Biochemist: The target is a tetracyclin repressor-like C-terminal domain-containing protein from Streptomycetaceae: MADPDLRRPVEETFAWLTDRLTGLLAEGRANGELDTGLDPASTATALVAVLQGGYVLARAADSVEVYARAMNGALGLLTAHVR

The starting nanobody, numbered sequentially along its chain, is: QVQLQESGGGLVQAGGSLRLTCALSERISNFFFVGWFRQPPGKEREFVASLNVGPDSTHYTDSVKGRFTISRDNAENTLYLQMNSLKTEDTAVYYCAATTLPFPLSADDFDYWGQGTQVTVSS

Computed backbone of the complex, before any changes:
Amino acid sequence: MADPDLRRPVEETFAWLTDRLTGLLAEGRANGELDTGLDPASTATALVAVLQGGYVLARAADSVEVYARAMNGALGLLTAHVR
Amino acid sequence: QVQLQESGGGLVQAGGSLRLTCALSERISNFFFVGWFRQPPGKEREFVASLNVGPDSTHYTDSVKGRFTISRDNAENTLYLQMNSLKTEDTAVYYCAATTLPFPLSADDFDYWGQGTQVTVSS
């Protein structure tokens, strides 16, 4: 069961991480490194979801390789937008 | 090989103060969360305080707000818990903990733990 005392700290980390990634992706679009088809906020949220999900799956499988595969997949999706 | 080592526990009278120290074998910036949990006698381990490393913000369980302060020294890889106005219900084994998981939902999501240090508050 989730610990209520961790709810607010977790919400703050999510907002902070998503905002930082959104900013980096927006900068990449603005400077021509990423194409205009990339939505920075949606992409950032998806990357954050993979970061959490990859870790959870790696723990369930007792395998760091599972985490690496998830991260490689996410990077592959992102590189489709690199100019 | 992440190692955490608590120190600073002991016996103190109610109203007194203690400062707990946690030495980490790695930089605090390697983690999303570092913090303190405690296990009172005969009870389950409970959250006390955390430091969200990215935003550099702190959070406390309601029963310790205003009395306890979590802090860190990045150069020394050290986390602190300053405990003031101690009460008998603060008696517990205190644990330092850390995680690289960005969204820990419970103590079970913290991967790295110290051995614990006993704090006993007498009336």

Where does it sit?

Structural biologist: On a largely helical surface, covering the target's N-terminus through L17 and a stretch from V48 to R59. All structures and binding effects here are computational estimates that still need experimental testing. Each round modifies the template, meaning the best design so far.

Biochemist: The first replacement is F103Y, in CDR3. What happens?

Structural biologist: F103 lies against the target's V10, T13, F14, V48 and Q52, and its backbone hydrogen-bonds to Q52. Tyrosine brings a large predicted loss, with no reliable binding pose. This mostly nonpolar pocket may lack room or a partner for the hydroxyl.

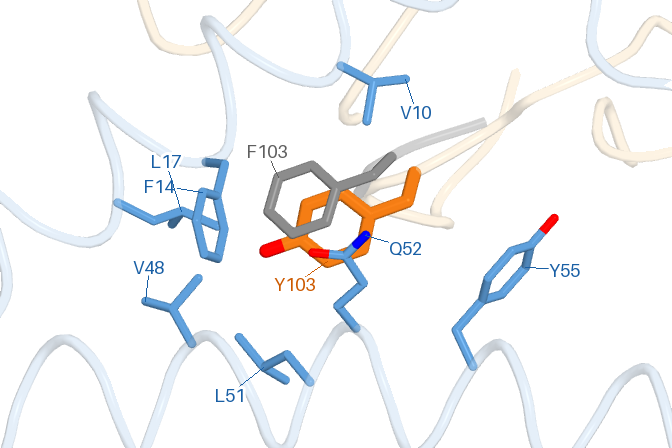
F103Y near target V10, F14, V48 and Q52, with the old side chain gray, the new one orange and target residues blue. Only one of the repeated predictions is pictured each time, with dashes for its possible hydrogen bonds; the text counts only contacts that most of the models share.

Biochemist: What about G54P/T99L?

Structural biologist: G54 in CDR2 grazes target W16, and T99 in CDR3 grazes target Y55. The pair is expected to reduce affinity sharply. No dependable complex emerges; proline could restrict the loop, but either replacement might be responsible.

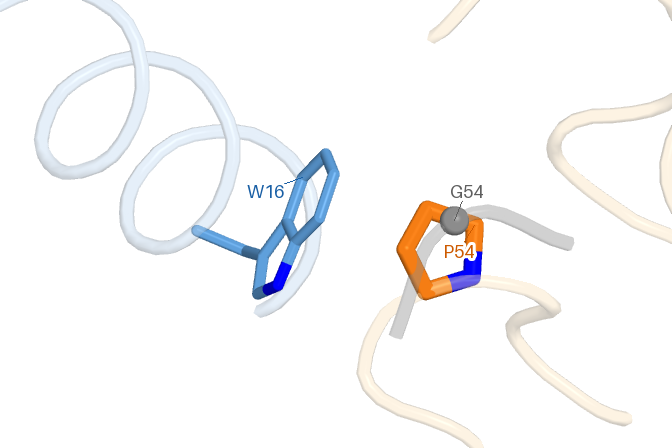
G54P beside target W16.

Biochemist: And P104Y?

Structural biologist: P104, in CDR3, rests on target V10. The predicted loss is large, and the nanobody's placement becomes uncertain. Tyrosine probably adds too much bulk or releases a bend that proline holds.

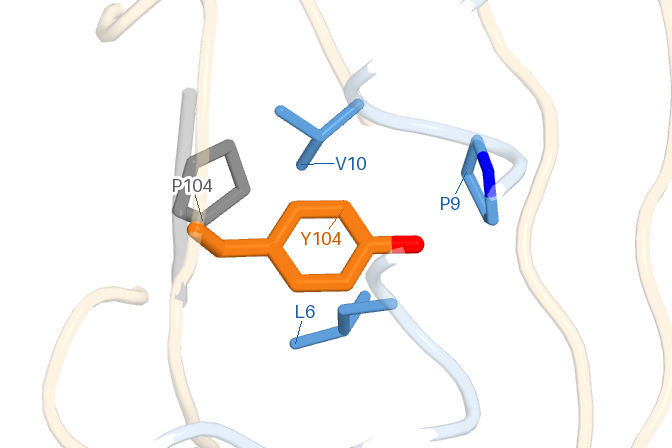
P104Y laid onto the earlier pose, near target L6, P9 and V10.

Biochemist: How does P55L fare in CDR2?

Structural biologist: The nanobody's P55 leans on target W16. Leucine is expected to reduce affinity, and gives no trustworthy pose. Both residues are nonpolar, so proline's shape or backbone constraint may be what counts.

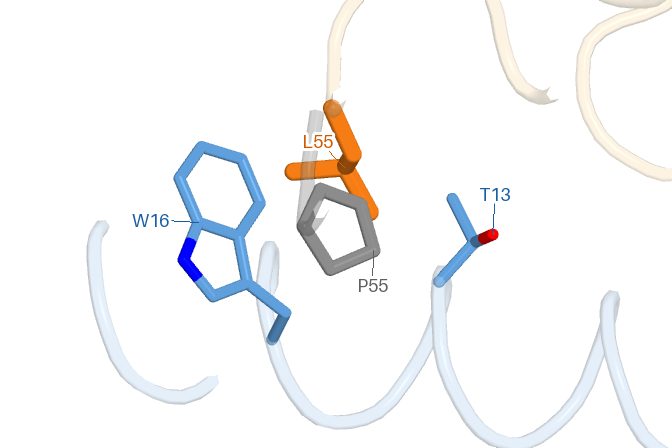
P55L near target T13 and W16.

Biochemist: Suppose it comes with a CDR3 replacement, as P55L/L105W?

Structural biologist: Besides that proline's contact with W16, this involves L105, which touches target A2 and makes a backbone-to-backbone hydrogen bond with D3. The result is a predicted loss, again without a settled pose. P55L alone does that, so we learn little about tryptophan.

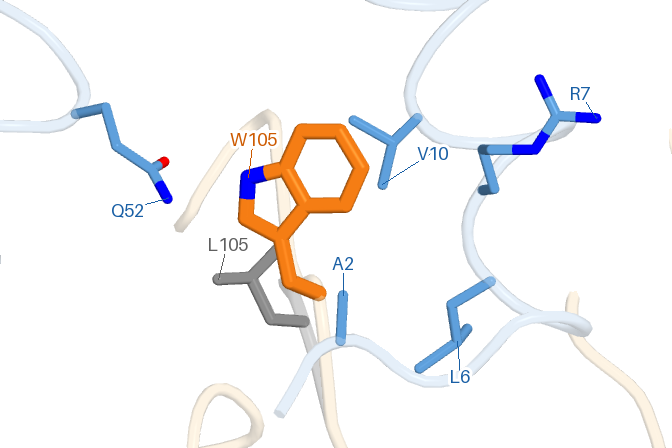
L105W near target A2, L6 and V10.

Biochemist: What does S106R/D109Y do?

Structural biologist: In CDR3, S106 brushes the target's M1, D3 and L6, while D109 forms a salt bridge with target R59. Affinity is expected to fall steeply, and no pose is convincing. Losing the charge pair or crowding the N-terminus could each contribute.

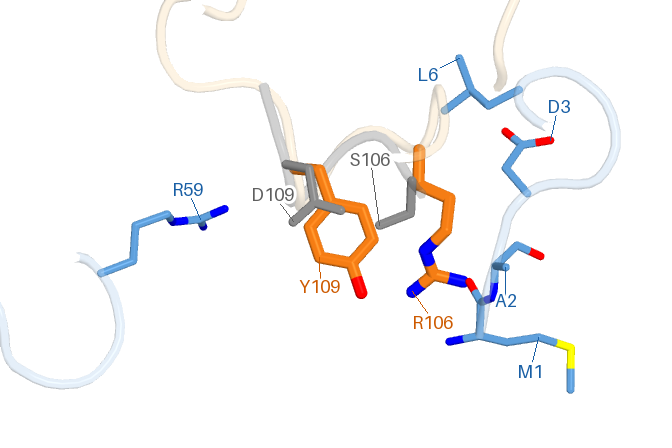
S106R/D109Y laid onto the earlier pose, near target M1, D3, L6 and R59.

Biochemist: Take N52L/G54M, both in CDR2.

Structural biologist: N52 sits against target P9 and hydrogen-bonds to its backbone and to T13; G54 only skims W16. Together they give a predicted loss. Leucine contacts P9 and E12 without those hydrogen bonds, and methionine reaches W16. Leucine may fit this partly polar spot poorly, though its effect isn't isolated.

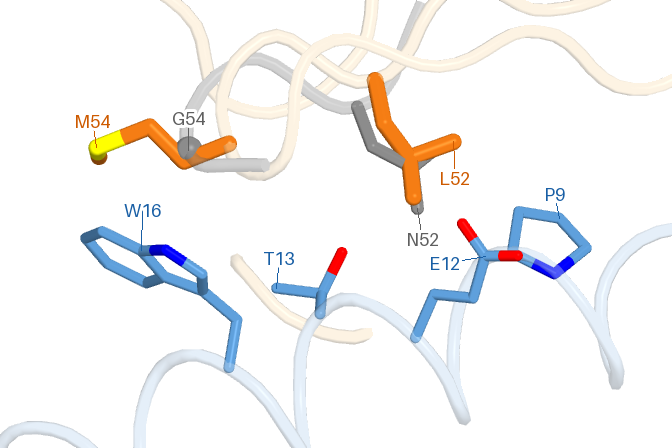
N52L/G54M near target P9, E12, T13 and W16.

Biochemist: And P55V/L101E?

Structural biologist: P55 contacts target W16, and L101 in CDR3 lies across target Q52 and Y55. A large loss is predicted, with no credible docking arrangement. Burying a carboxylate in place of leucine could be costly, but the proline is gone too.

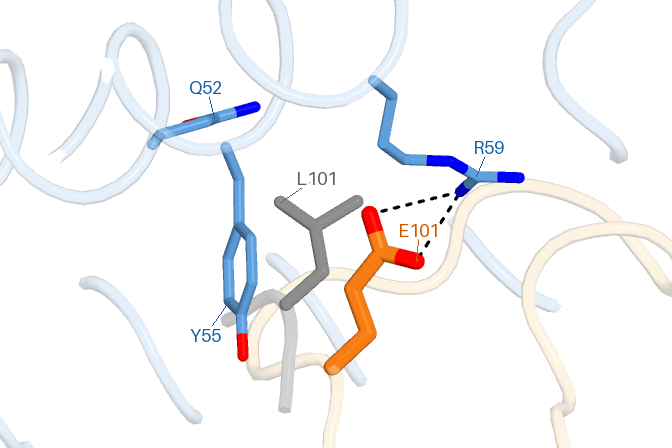
L101E near target Q52, Y55 and R59.

Biochemist: What about G54E by itself?

Structural biologist: The glycine hardly reaches target W16. Predicted affinity is essentially unchanged. Glutamate settles against W16, and the nanobody's F32 picks up target T13, but these extra contacts apparently buy nothing. The starting design remains the template.

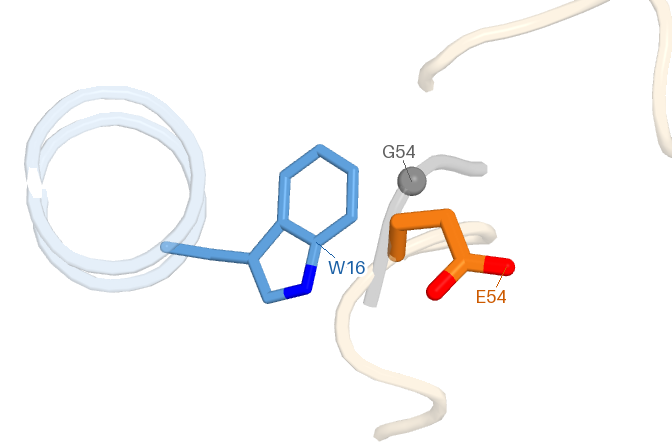
G54E beside target W16.

Biochemist: How about G54F/P102L?

Structural biologist: G54 has that marginal contact, and P102 in CDR3 sits on target L51. The combination is expected to reduce affinity. Phenylalanine meets W16 and makes a backbone hydrogen bond to T13, while leucine touches L17 and L51. The nanobody's T100 gains a hydrogen bond to target Y55, but D109 loses its salt bridge to R59. The added bulk may shift the loops unfavorably.

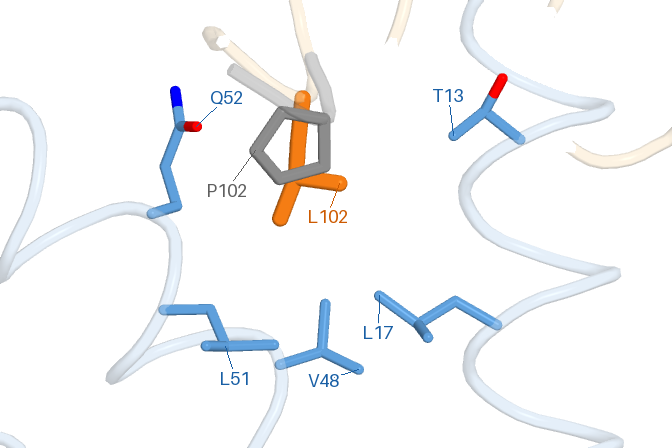
P102L near target L17, V48 and L51.

Biochemist: What comes of F33S/D111R?

Structural biologist: F33 in CDR1 covers the target's P9, V10 and T13, and D111 in CDR3 hydrogen-bonds to target Y55. This is a large predicted loss, leaving the pose unresolved. Serine removes a broad nonpolar surface and arginine might repel target R59; I can't separate the two.

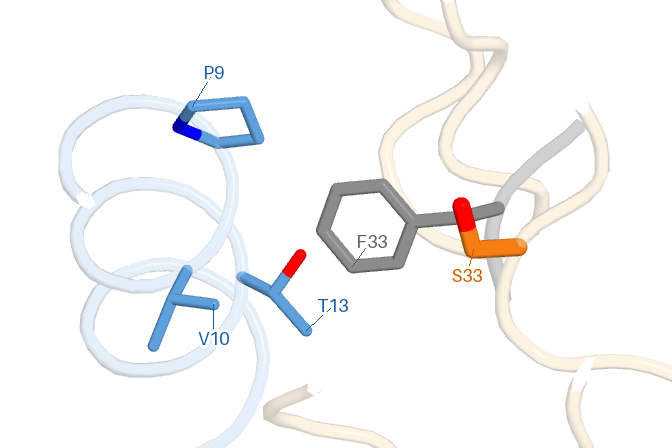
F33S near target P9, V10 and T13.

Biochemist: And F103L?

Structural biologist: That is the phenylalanine among target V10, T13, F14, V48 and Q52. Leucine is expected to enhance affinity, and this design becomes the template. It retains V10, F14 and Q52, including the backbone hydrogen bond. Considering tyrosine too, the pocket seems to prefer a smaller nonpolar side chain, even with fewer contacts.

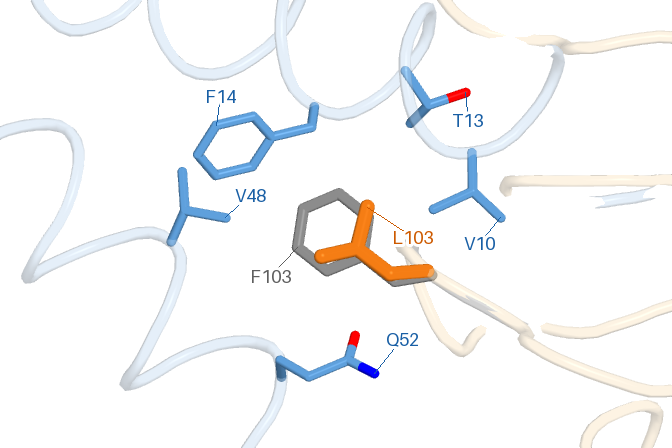
F103L among target V10, T13, F14, V48 and Q52.

Biochemist: On that template, what does P102A do?

Structural biologist: P102 now touches target L51 and Q52. There is no appreciable predicted change, so proline stays. Alanine keeps the L51 contact, although the template's salt bridge from D111 to target R59 disappears. A small nonpolar residue appears sufficient here.

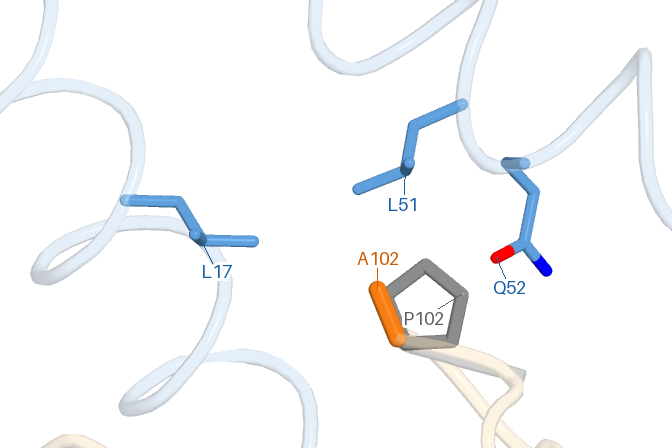
P102A near target L17, L51 and Q52.

Biochemist: What about F33Y/F110Y?

Structural biologist: F33 spans target P9, V10 and T13, while F110 in CDR3 rests against target L6. The two hydroxyls bring a predicted loss. Y33 keeps its contacts and hydrogen-bonds to T13 and the P9 backbone, but Y110 nearly loses L6. The new bonds may not repay the weaker packing and the cost of shedding water.

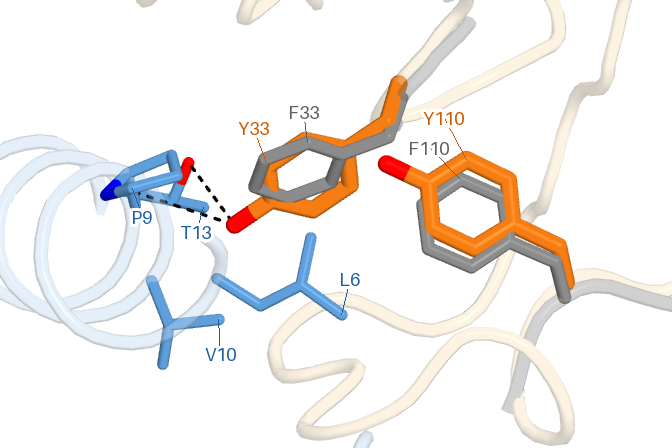
F33Y/F110Y near target L6, P9, V10 and T13.

Biochemist: And P104W/F110V?

Structural biologist: These residues contact target V10 and L6, respectively. The pair is expected to reduce affinity greatly, and yields no reliable pose. That echoes P104Y, suggesting a large ring fits badly there, though valine may also leave L6 poorly covered.

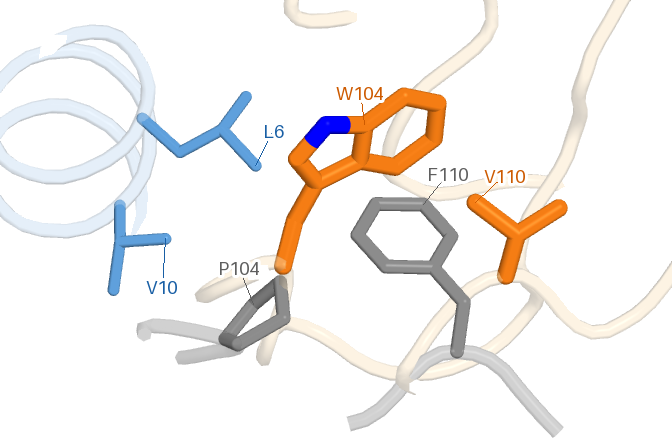
P104W/F110V near target L6 and V10.

Biochemist: Where does N52A/L105F lead?

Structural biologist: N52 hydrogen-bonds to target T13 and the P9 backbone; L105 touches A2 and pairs its backbone with D3. We get a predicted gain, and both replacements enter the template. Alanine only grazes T13, while phenylalanine keeps leucine's interactions and adds V10. The nanobody's H59 also trades target R8 and E12 for D5. Better nonpolar coverage may explain the gain, but neither replacement can be credited alone. Asparagine's hydrogen bonds are evidently dispensable in this pairing.

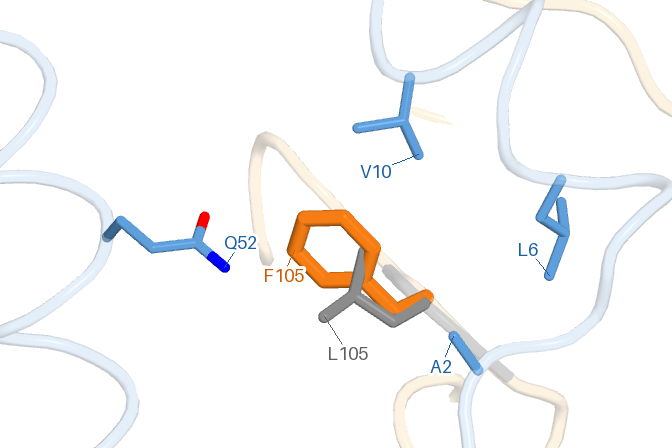
L105F near target A2, L6 and V10.

Biochemist: What happens with P102S/S106G?

Structural biologist: P102 lies on target L51, and S106 lightly touches M1, D3 and L6. The predicted loss is large. Serine at 102 contacts target Y55 instead, and glycine skims D3 and L6. Elsewhere, the nanobody's F32 moves from target L17 to L51, and S57 loses its hydrogen bond to E12. A more polar, flexible CDR3 may seat differently.

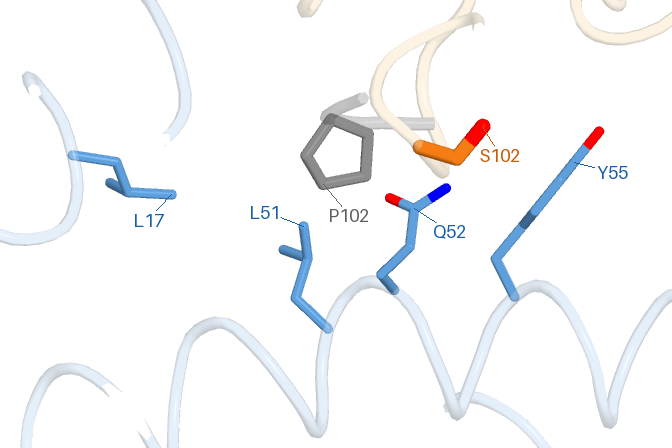
P102S near target L17, L51, Q52 and Y55.

Biochemist: And S106G alone?

Structural biologist: Only the serine beside target M1, D3 and L6 changes. Glycine is expected to reduce affinity, though less than the pair, implying that P102S adds harm. Those light contacts persist, while the nanobody's H59 swaps target D5 for E12. Local contacts don't explain the loss; glycine may loosen the loop.

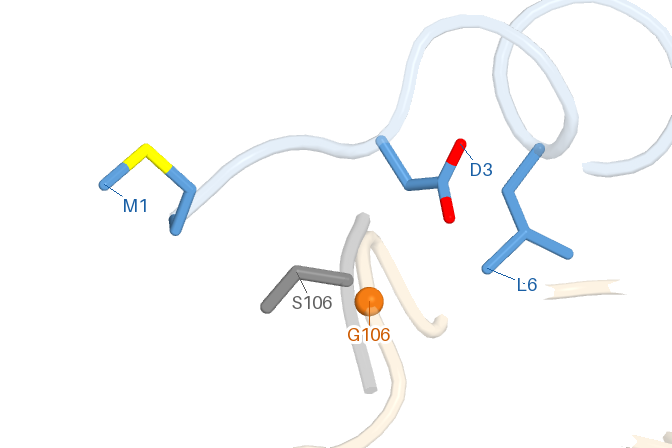
S106G near target M1, D3 and L6.

Biochemist: What about T100P/S106A?

Structural biologist: T100 in CDR3 just reaches target Y55, and S106 brushes the N-terminus. This pair is expected to enhance affinity and is carried forward. Proline sits against Y55, alanine keeps serine's light contacts, and D109 gains a backbone hydrogen bond to target R59. Proline might also stiffen the loop usefully, but the individual contributions are unknown.

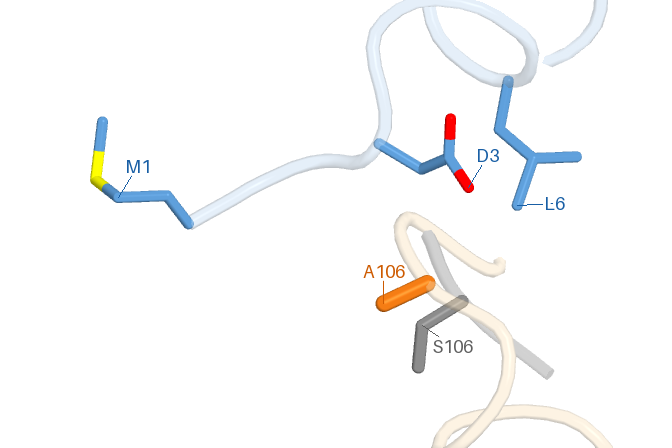
S106A near target M1, D3 and L6.

Biochemist: Which design comes out best overall?

Structural biologist: The one carrying N52A/T100P/F103L/L105F/S106A, with a confidently modelled interface and a large predicted gain over the start: QVQLQESGGGLVQAGGSLRLTCALSERISNFFFVGWFRQPPGKEREFVASLAVGPDSTHYTDSVKGRFTISRDNAENTLYLQMNSLKTEDTAVYYCAATPLPLPFAADDFDYWGQGTQVTVSS

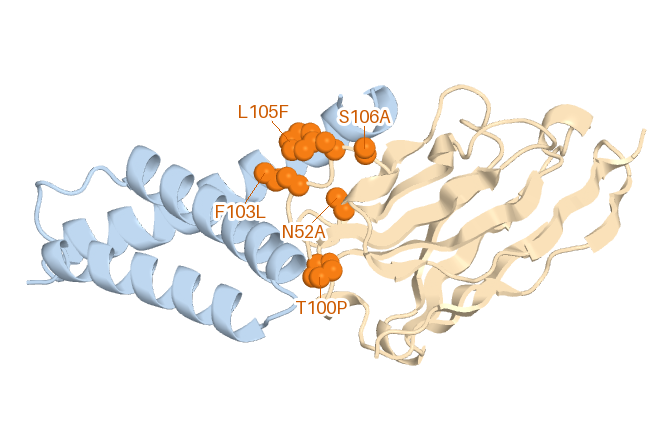
The final complex, with the target pale blue, the nanobody pale orange and side chains that differ from the start as orange spheres.

Biochemist: So what does this target want from a binder?

Structural biologist: The predictions favor a closely fitted, mostly nonpolar CDR3. Leucine suits position 103, against target V10 and F14, with its backbone bonded to Q52. P100, L101 and a small nonpolar residue at 102 cover the target's L51, Q52 and Y55. Proline stays at 104, F105 meets target A2 and V10 while pairing with the D3 backbone, and F110 covers L6.

Outside CDR3, the favored design keeps F32 on target L17, F33 on P9 and V10, framework F47 on L6, and P55 on W16. Polar contacts complete the site: S57 with target E12, T61 with D5, and the aspartates at 109 and 111 with R59. Alanines at 52 and 106 work alongside their partner replacements.

The predictions argue most directly against tyrosine at 103 or 104, leucine at 55 and glycine at 106. Less certainly, since they come in pairs, they discourage serine at 33 or 102, a charge at 101, and replacing F110 or either aspartate. Extra contacts alone, as at position 54, do not ensure a predicted gain.